A single tryptophan stands out in the site considered here, on a helix beside the target's last strand. The target is the phosphohistidine phosphatase SixA from Salinicola, and the binder is a 69-residue minibinder. All structures and outcomes below are computed predictions, and real binding may differ.

Target sequence: MGWLAVVRHGEAGQGRPDAARQLTRRGEQEALQAGQWLASRPALSGATIWSSPYLRARQTARAIADAVDGDIETVEGVTPDDDVGALVERLTLLDVSRPLILVSHMPLVGLLTGRLTEGASHSGAMFPTAGIALLEADVWAAGCASLRAFVSPS

Starting binder: MKNVEYIFLEKINDDSYSFSFKFSDGSKDSAKLSKEQFKKLYIDFNKLKKKLNSLDSKEDIEKFLASLI

The predicted pose of the binder on its target:
């Protein structure tokens, strides 16, 4: 049984280039609260943390890593415009026994969650900033996951 | 007065779903949901969050939770 937490980065400010936009103070607080919720989940013990290379995602992942005492890997293919199908193919190859926390962006986090839980070709629910969908599955494939929790920092 | 730290929808098992508030003092308050209510709140989560942000007291939050049943 595998566990995947799909996380949208915290609230980010304006700026250029887009990839360098930073979390706001509220976004930092959201990321801390998200990390606290994730740390309270025994199912995510020992999780690998994947982050988009965009600064707002890396800042969010840092807060999570501090809370769960984990290591971050910056990975390609999880930026806002990346293809959800390609991401599912990568996830299918993973050892499902190792939990994964994925910090990424809308619309990709919505598309991924909908694909894995419903087999949907369209986006699922709108993630709030630093929102989390916790998924459980025997395999990371379209329609094979159960949505176990959906979480928002206040 | 407690502040809400996070809110979450949760599937406990195939027959048990909940909506929960985690408060800054460490306490939690919850309402039981049907599977259909869980799905609806998930789909409309931003509307749920907006409604909750307008509630000013624990009593109002508890009344809202009771209204979900």

The binder's first strand pairs with the target's strand from R148 to S152, while its first helix lies against the target's A125, P128, L147 and F150. The tryptophan is the target's W37. Each candidate carries replacements in the binder and is compared with the parent sequence, the best design so far.

## Candidate 1

Q: What consequence do Y6L, F8I and K28E together have for binding?

A: Binding is predicted to become stronger. On the binder's first strand, L6 keeps the tyrosine's contact with the target's W37 and also reaches Q33, while I8 takes over the phenylalanine's place against V151. Position 28, on the third strand, stays clear of the target. Smaller aliphatic side chains may fit better here than rings, but no replacement can be credited alone. All three enter the parent sequence.

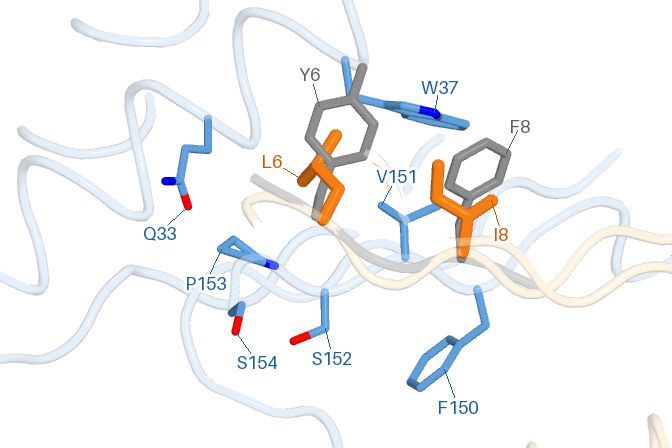
Y6L and F8I near the target's Q33, W37 and V151, with old side chains in gray, new ones in orange and target residues in blue. In every panel, a dashed line is a polar contact in that particular model; the description keeps to bonds found in a majority of the models.

## Candidate 2

Q: True or false: K11Q changes binding very little.

A: True, as modelled. On the first strand, glutamine loses the lysine's hydrogen bond to the target's S146 and one to R148, but keeps backbone pairing and packing with R148. The lost bonds seem dispensable. The parent sequence keeps K11.

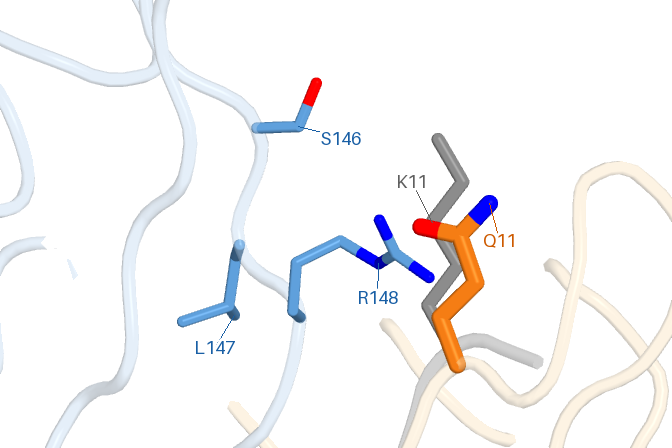
K11Q beside the target's S146, L147 and R148.

## Candidate 3

Q: Does Y42W leave binding intact?

A: No, it is predicted to impair binding. The tyrosine, on the binder's first helix, rests against the target's G124, A125, L147 and F150. Tryptophan trades G124 for T113 and keeps the rest, so its larger ring may simply fit less well. Y42 stays.

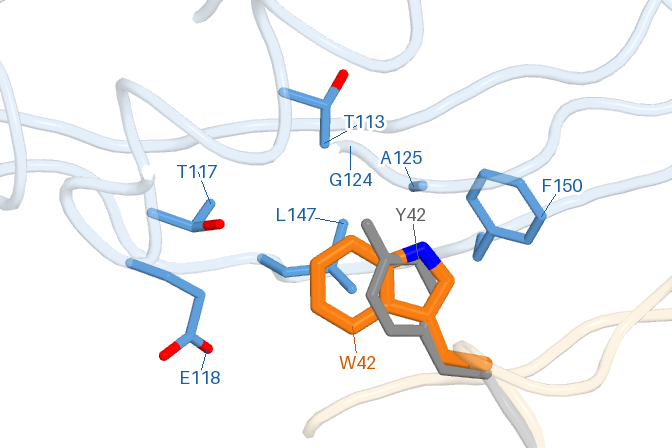
Y42W among the target's T113, G124, A125, L147 and F150.

## Candidate 4

Q: Does the variant with V4L, E5K and K11Q lose affinity?

A: No, predicted affinity is preserved. L4, in the loop before the first strand, still touches the target's S154 and adds a backbone hydrogen bond to it. K5 keeps the glutamate's contacts with Q33 and S154, and Q11 loses the same bonds as before. Small effects could be cancelling, and nothing is carried forward.

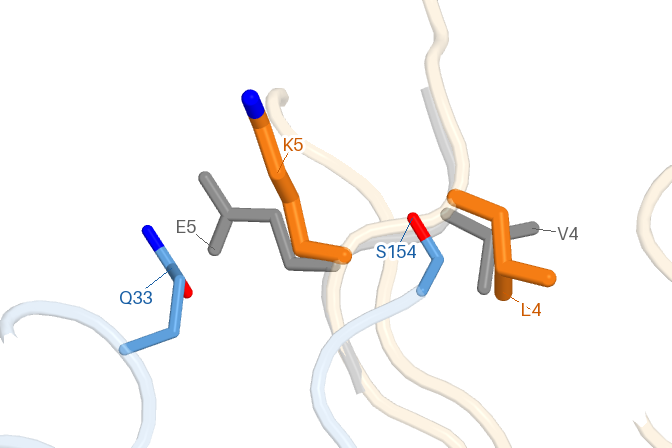
V4L and E5K near the target's Q33 and S154.

## Candidate 5

Q: Would V4I, F38L and F45L be a gain or a loss?

A: A large predicted loss, and the binder can no longer be placed reliably. In the parent sequence, V4 touches the target's S154, while on the helix F38 meets L147 and F45 lies against P128, F150 and S152. Shrinking both rings plausibly underfills this largely nonpolar surface, though the replacements cannot be separated.

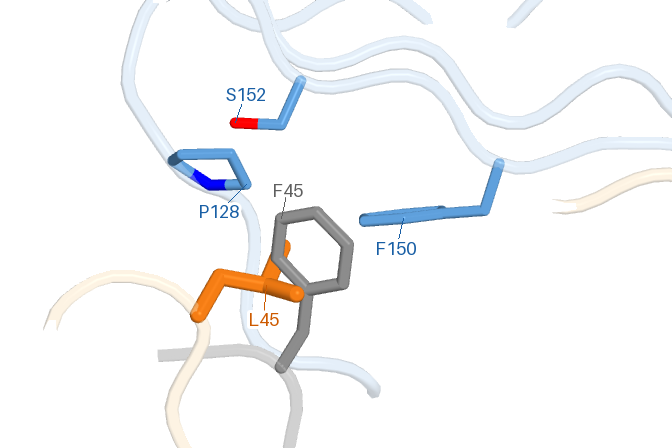
F45L beside the target's P128, F150 and S152.

## Candidate 6

Q: Does I43T sacrifice binding strength?

A: No, computed strength is preserved. This helix isoleucine only grazes the target's G124, and threonine makes no lasting contact. A position so peripheral apparently tolerates a small polar side chain. The parent sequence is unchanged.

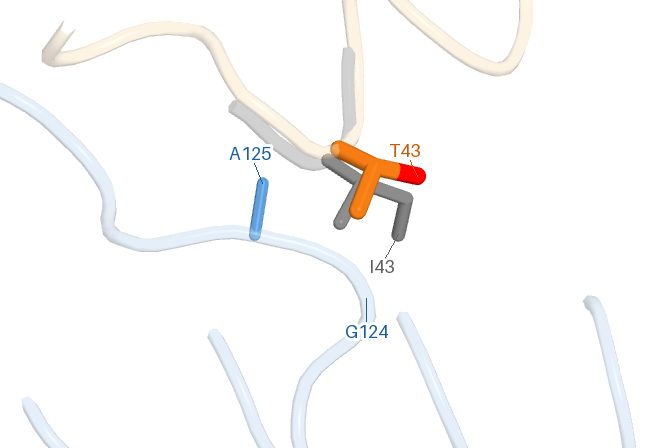
I43T near the target's G124 and A125.

## Candidate 7

Q: What do E5S, L9I and K11Y do to binding?

A: Predicted binding becomes much weaker. All three strand positions keep their backbone pairing. S5 swaps packing on the target's Q33 for a backbone hydrogen bond, and Y11 loses the bond to S146 and one to R148. Nearby, the binder's L6 leaves Q33 and W37 for V151, I8 reaches W37, and V4 no longer rests on S154. The strand may sit differently, but the responsible replacement is unclear.

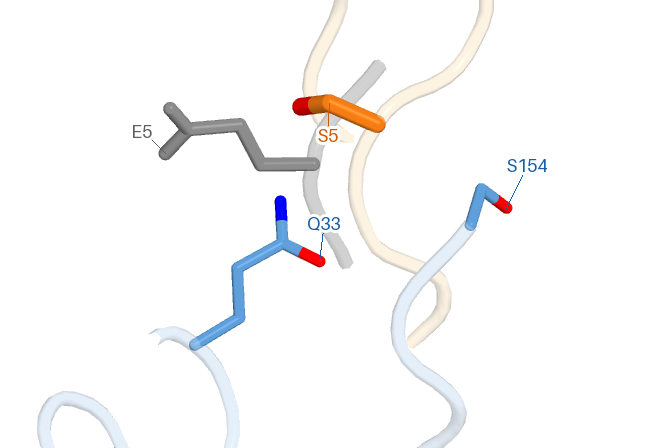
E5S beside the target's Q33 and S154.

## Candidate 8

Q: True or false: L9W, E10K and K11R together make little difference.

A: False; modelled binding deteriorates sharply, and no dependable arrangement of the complex emerges. In the parent sequence, L9 pairs with the target's F150, E10 lies lightly against R41, R148 and A149, and K11 bonds to S146 and R148. Tryptophan could crowd the strand, and added positive charge could be unwelcome near the target's arginines. Neither idea is tested alone.

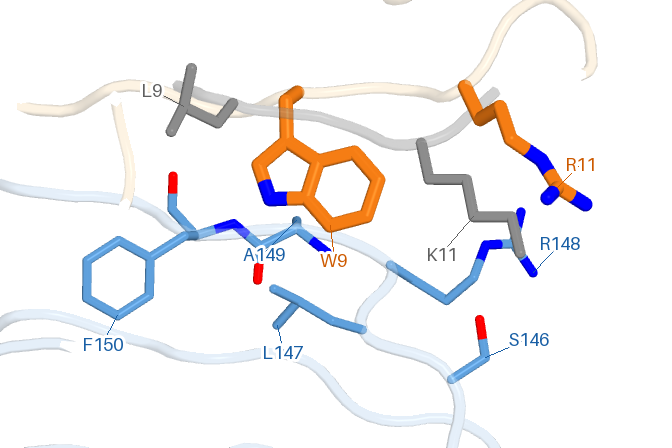
L9W and K11R, laid onto the parent sequence's pose, along the target's S146 to F150.

## Candidate 9

Q: Do L6S, K11D and Y42L leave binding intact?

A: No, they severely impair predicted binding, and the binder's position is uncertain. Serine offers little to replace L6 against the target's Q33 and W37. Aspartate reverses the charge beside S146 and R148, and leucine removes the ring that meets A125, L147 and F150. Any of these could contribute.

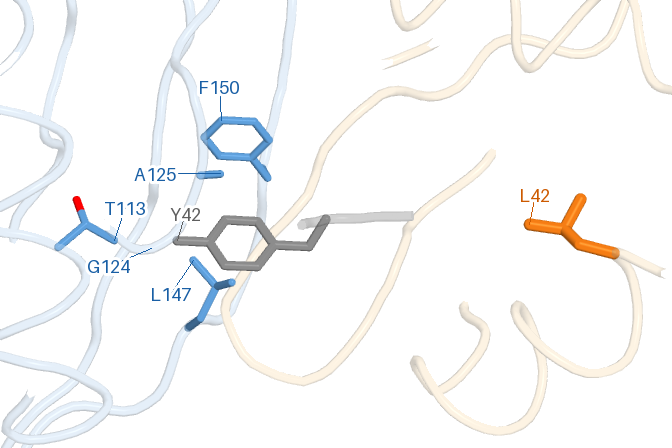
Y42L, laid onto the parent sequence's pose, near the target's A125, L147 and F150.

## Candidate 10

Q: Does the F45M variant lose affinity?

A: Yes, much of its predicted affinity is lost. Methionine touches the target's P128, F150 and S152 just as phenylalanine does, so the contacts alone do not explain it. A flexible chain probably cannot match a flat, rigid ring against proline and phenylalanine.

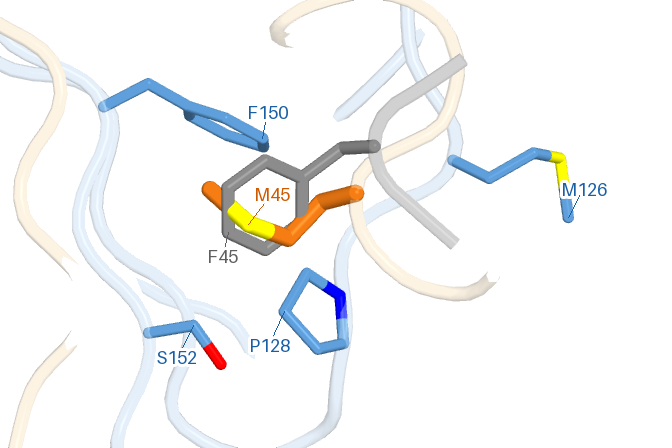
F45M among the target's M126, P128, F150 and S152.

## Candidate 11

Q: Would F45V be a gain or a loss?

A: A large loss in the prediction. Valine still meets the target's P128 and F150 but falls short of S152. Taken with methionine, this suggests that greasiness is not enough and that the ring's size and shape matter. F45 stays.

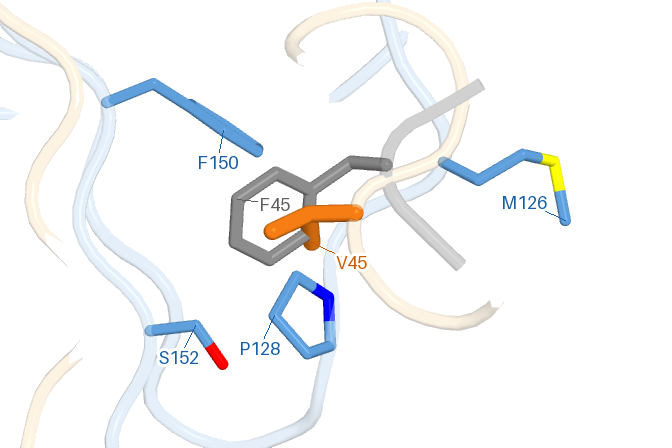
F45V among the target's M126, P128, F150 and S152.

## Candidate 12

Q: Does I7V sacrifice binding strength?

A: No, predicted strength improves. Either strand residue pairs with the target's S152 through its backbone, and the differences appear elsewhere. The binder's L6 gains contact with P153, I8 with W37 and N46 with M126, while K49 loses its hydrogen bond to S152. Valine, smaller but still suited to a strand, may let the binder settle better. Some of these contacts also appear in weaker candidates, however, so they are not a full explanation. V7 joins the parent sequence.

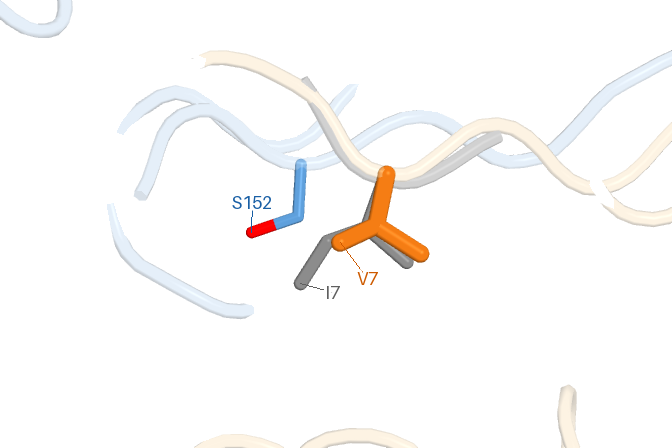
I7V beside the target's S152.

## Candidate 13

Q: What consequence do E5K, K11Q and Y42H have?

A: Binding is expected to become much weaker. K5 keeps its contacts, and Q11 again pairs with the target's R148 but loses S146. H42 holds L147 and F150 but loses A125, and the binder's I8 parts from W37. Since E5K and K11Q were tolerated in candidate 4, suspicion falls on the smaller, more polar histidine, although the background differs.

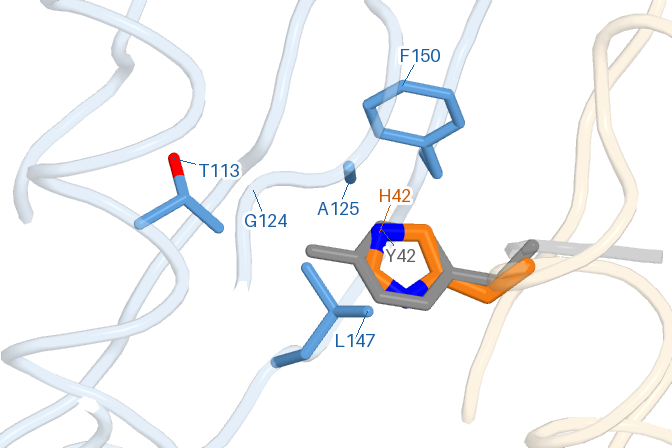
Y42H near the target's A125, L147 and F150.

## Candidate 14

Q: True or false: I8E, E10A and K11Q barely change binding.

A: False; computed binding deteriorates greatly. E8 still touches the target's W37 and V151 and even hydrogen bonds to W37, but it brings a charge into a nonpolar contact. A10 cannot make the salt bridge that E10 forms with the target's R41 in this parent sequence. Q11 stays on R148 but loses S146. The first two replacements are the likelier causes, though neither is isolated.

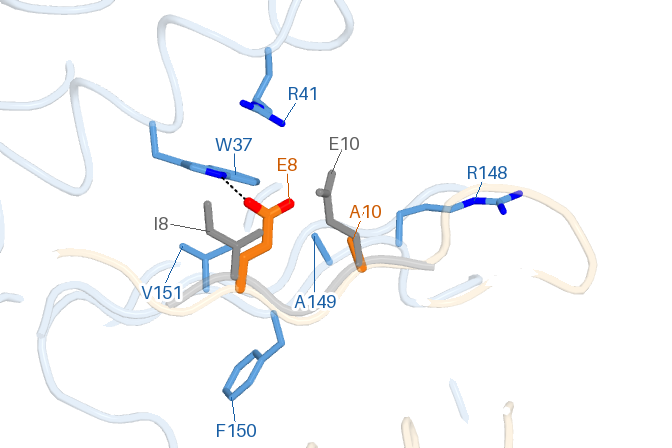
I8E and E10A near the target's W37, R41, A149 and V151.

## Candidate 15

Q: Does Y42F leave binding intact?

A: No, it greatly impairs predicted binding. Phenylalanine keeps the contacts with the target's A125, L147 and F150, although the binder's I8 loses W37, and V4 and N53 loosen at S154. Only the hydroxyl is removed, so it appears to matter, yet no hydrogen bond from it to the target is evident to explain why.

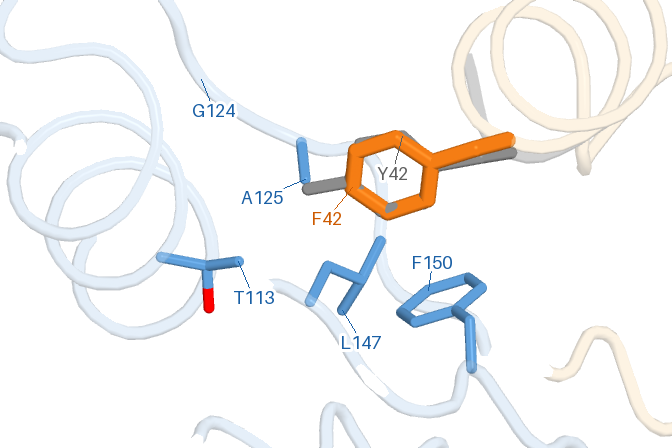
Y42F against the target's A125, L147 and F150.

## Candidate 16

Q: Does the K49T variant lose affinity?

A: Yes, predicted affinity falls steeply. The helix lysine lies against the target's P128 and hydrogen bonds to the backbone of P153, whereas threonine merely brushes P128, S152 and S154. Lysine's reach seems to outweigh any repulsion from the target's nearby R26. K49 stays.

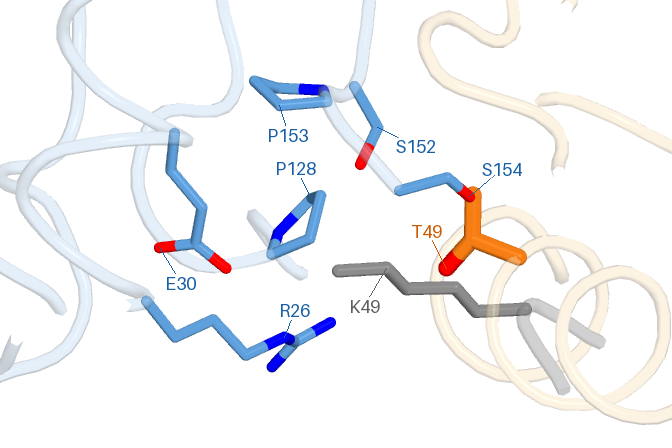
K49T near the target's R26, P128, S152 and P153.

## Candidate 17

Q: Would E5K alone be a gain or a loss?

A: A predicted loss. Lysine keeps backbone pairing with the target's S154 but drops the contact with Q33, and the binder's N46 and N53 lose M126 and S154. In candidate 4 the same replacement kept Q33 and the combination was neutral, so its effect may depend on the surrounding sequence. E5 stays.

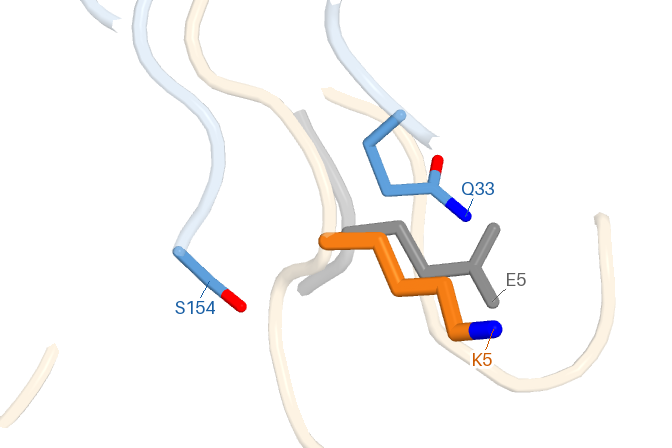
E5K beside the target's Q33 and S154.

## Candidate 18

Q: Do V4L, Y42H and L52V sacrifice binding strength?

A: Yes, a great deal of modelled strength is sacrificed. L4 touches the target's S154 but loses the backbone hydrogen bond, and helix position 52 has no lasting target contact either way. H42 keeps A125, L147 and F150, while the binder's I8, N46 and K49 lose packing on W37, M126 and P128, respectively. Histidine is again a suspect, as every candidate that replaces Y42 fares worse, but it is not tested alone.

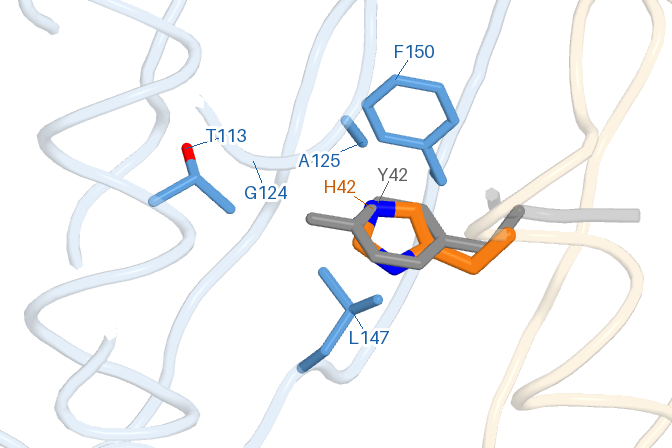
Y42H among the target's A125, L147 and F150.

## What this target wants

The best design is candidate 12, which carries Y6L, I7V, F8I and K28E. It is predicted to bind far better than the starting binder, with a confidently modelled interface.

Final binder: MKNVELVILEKINDDSYSFSFKFSDGSEDSAKLSKEQFKKLYIDFNKLKKKLNSLDSKEDIEKFLASLI

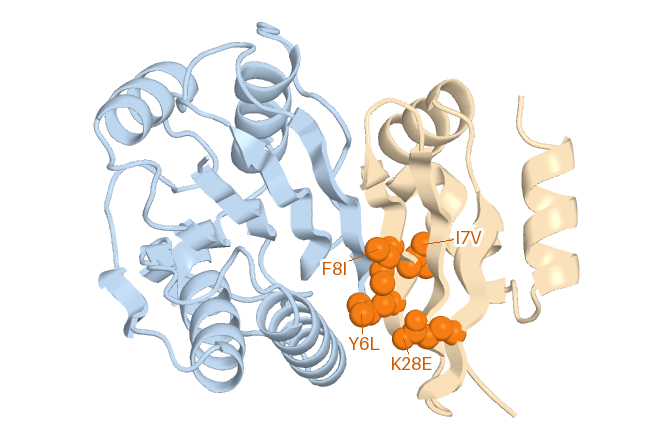
The final complex, with the target in pale blue, the binder in pale orange and side chains that differ from the start as orange spheres.

The predictions favor a binder strand whose positions 5, 7, 9 and 11 pair with the target's backbone at S154, S152, F150 and R148. Valine is preferred to isoleucine at 7. The best design places aliphatic L6 and I8 against the target's W37, with E10 facing R41 and E5 beside Q33. Position 11 accepts glutamine as well as lysine, and peripheral position 43 accepts threonine.

On the binder's helix, the predictions favor tyrosine specifically at 42, against the target's A125, L147 and F150, and phenylalanine at 45, against P128, F150 and S152. Lysine at 49 supplies the reach to the target's P153 backbone. F38, on the target's L147, is never varied alone.

The predictions argue most clearly against other rings at binder position 42, methionine or valine at 45, and shortening 49 to threonine, and less strongly against lysine at 5. Polar side chains at 6 or 8 and loss of the acid at 10 also look risky, though that evidence comes only from combined replacements.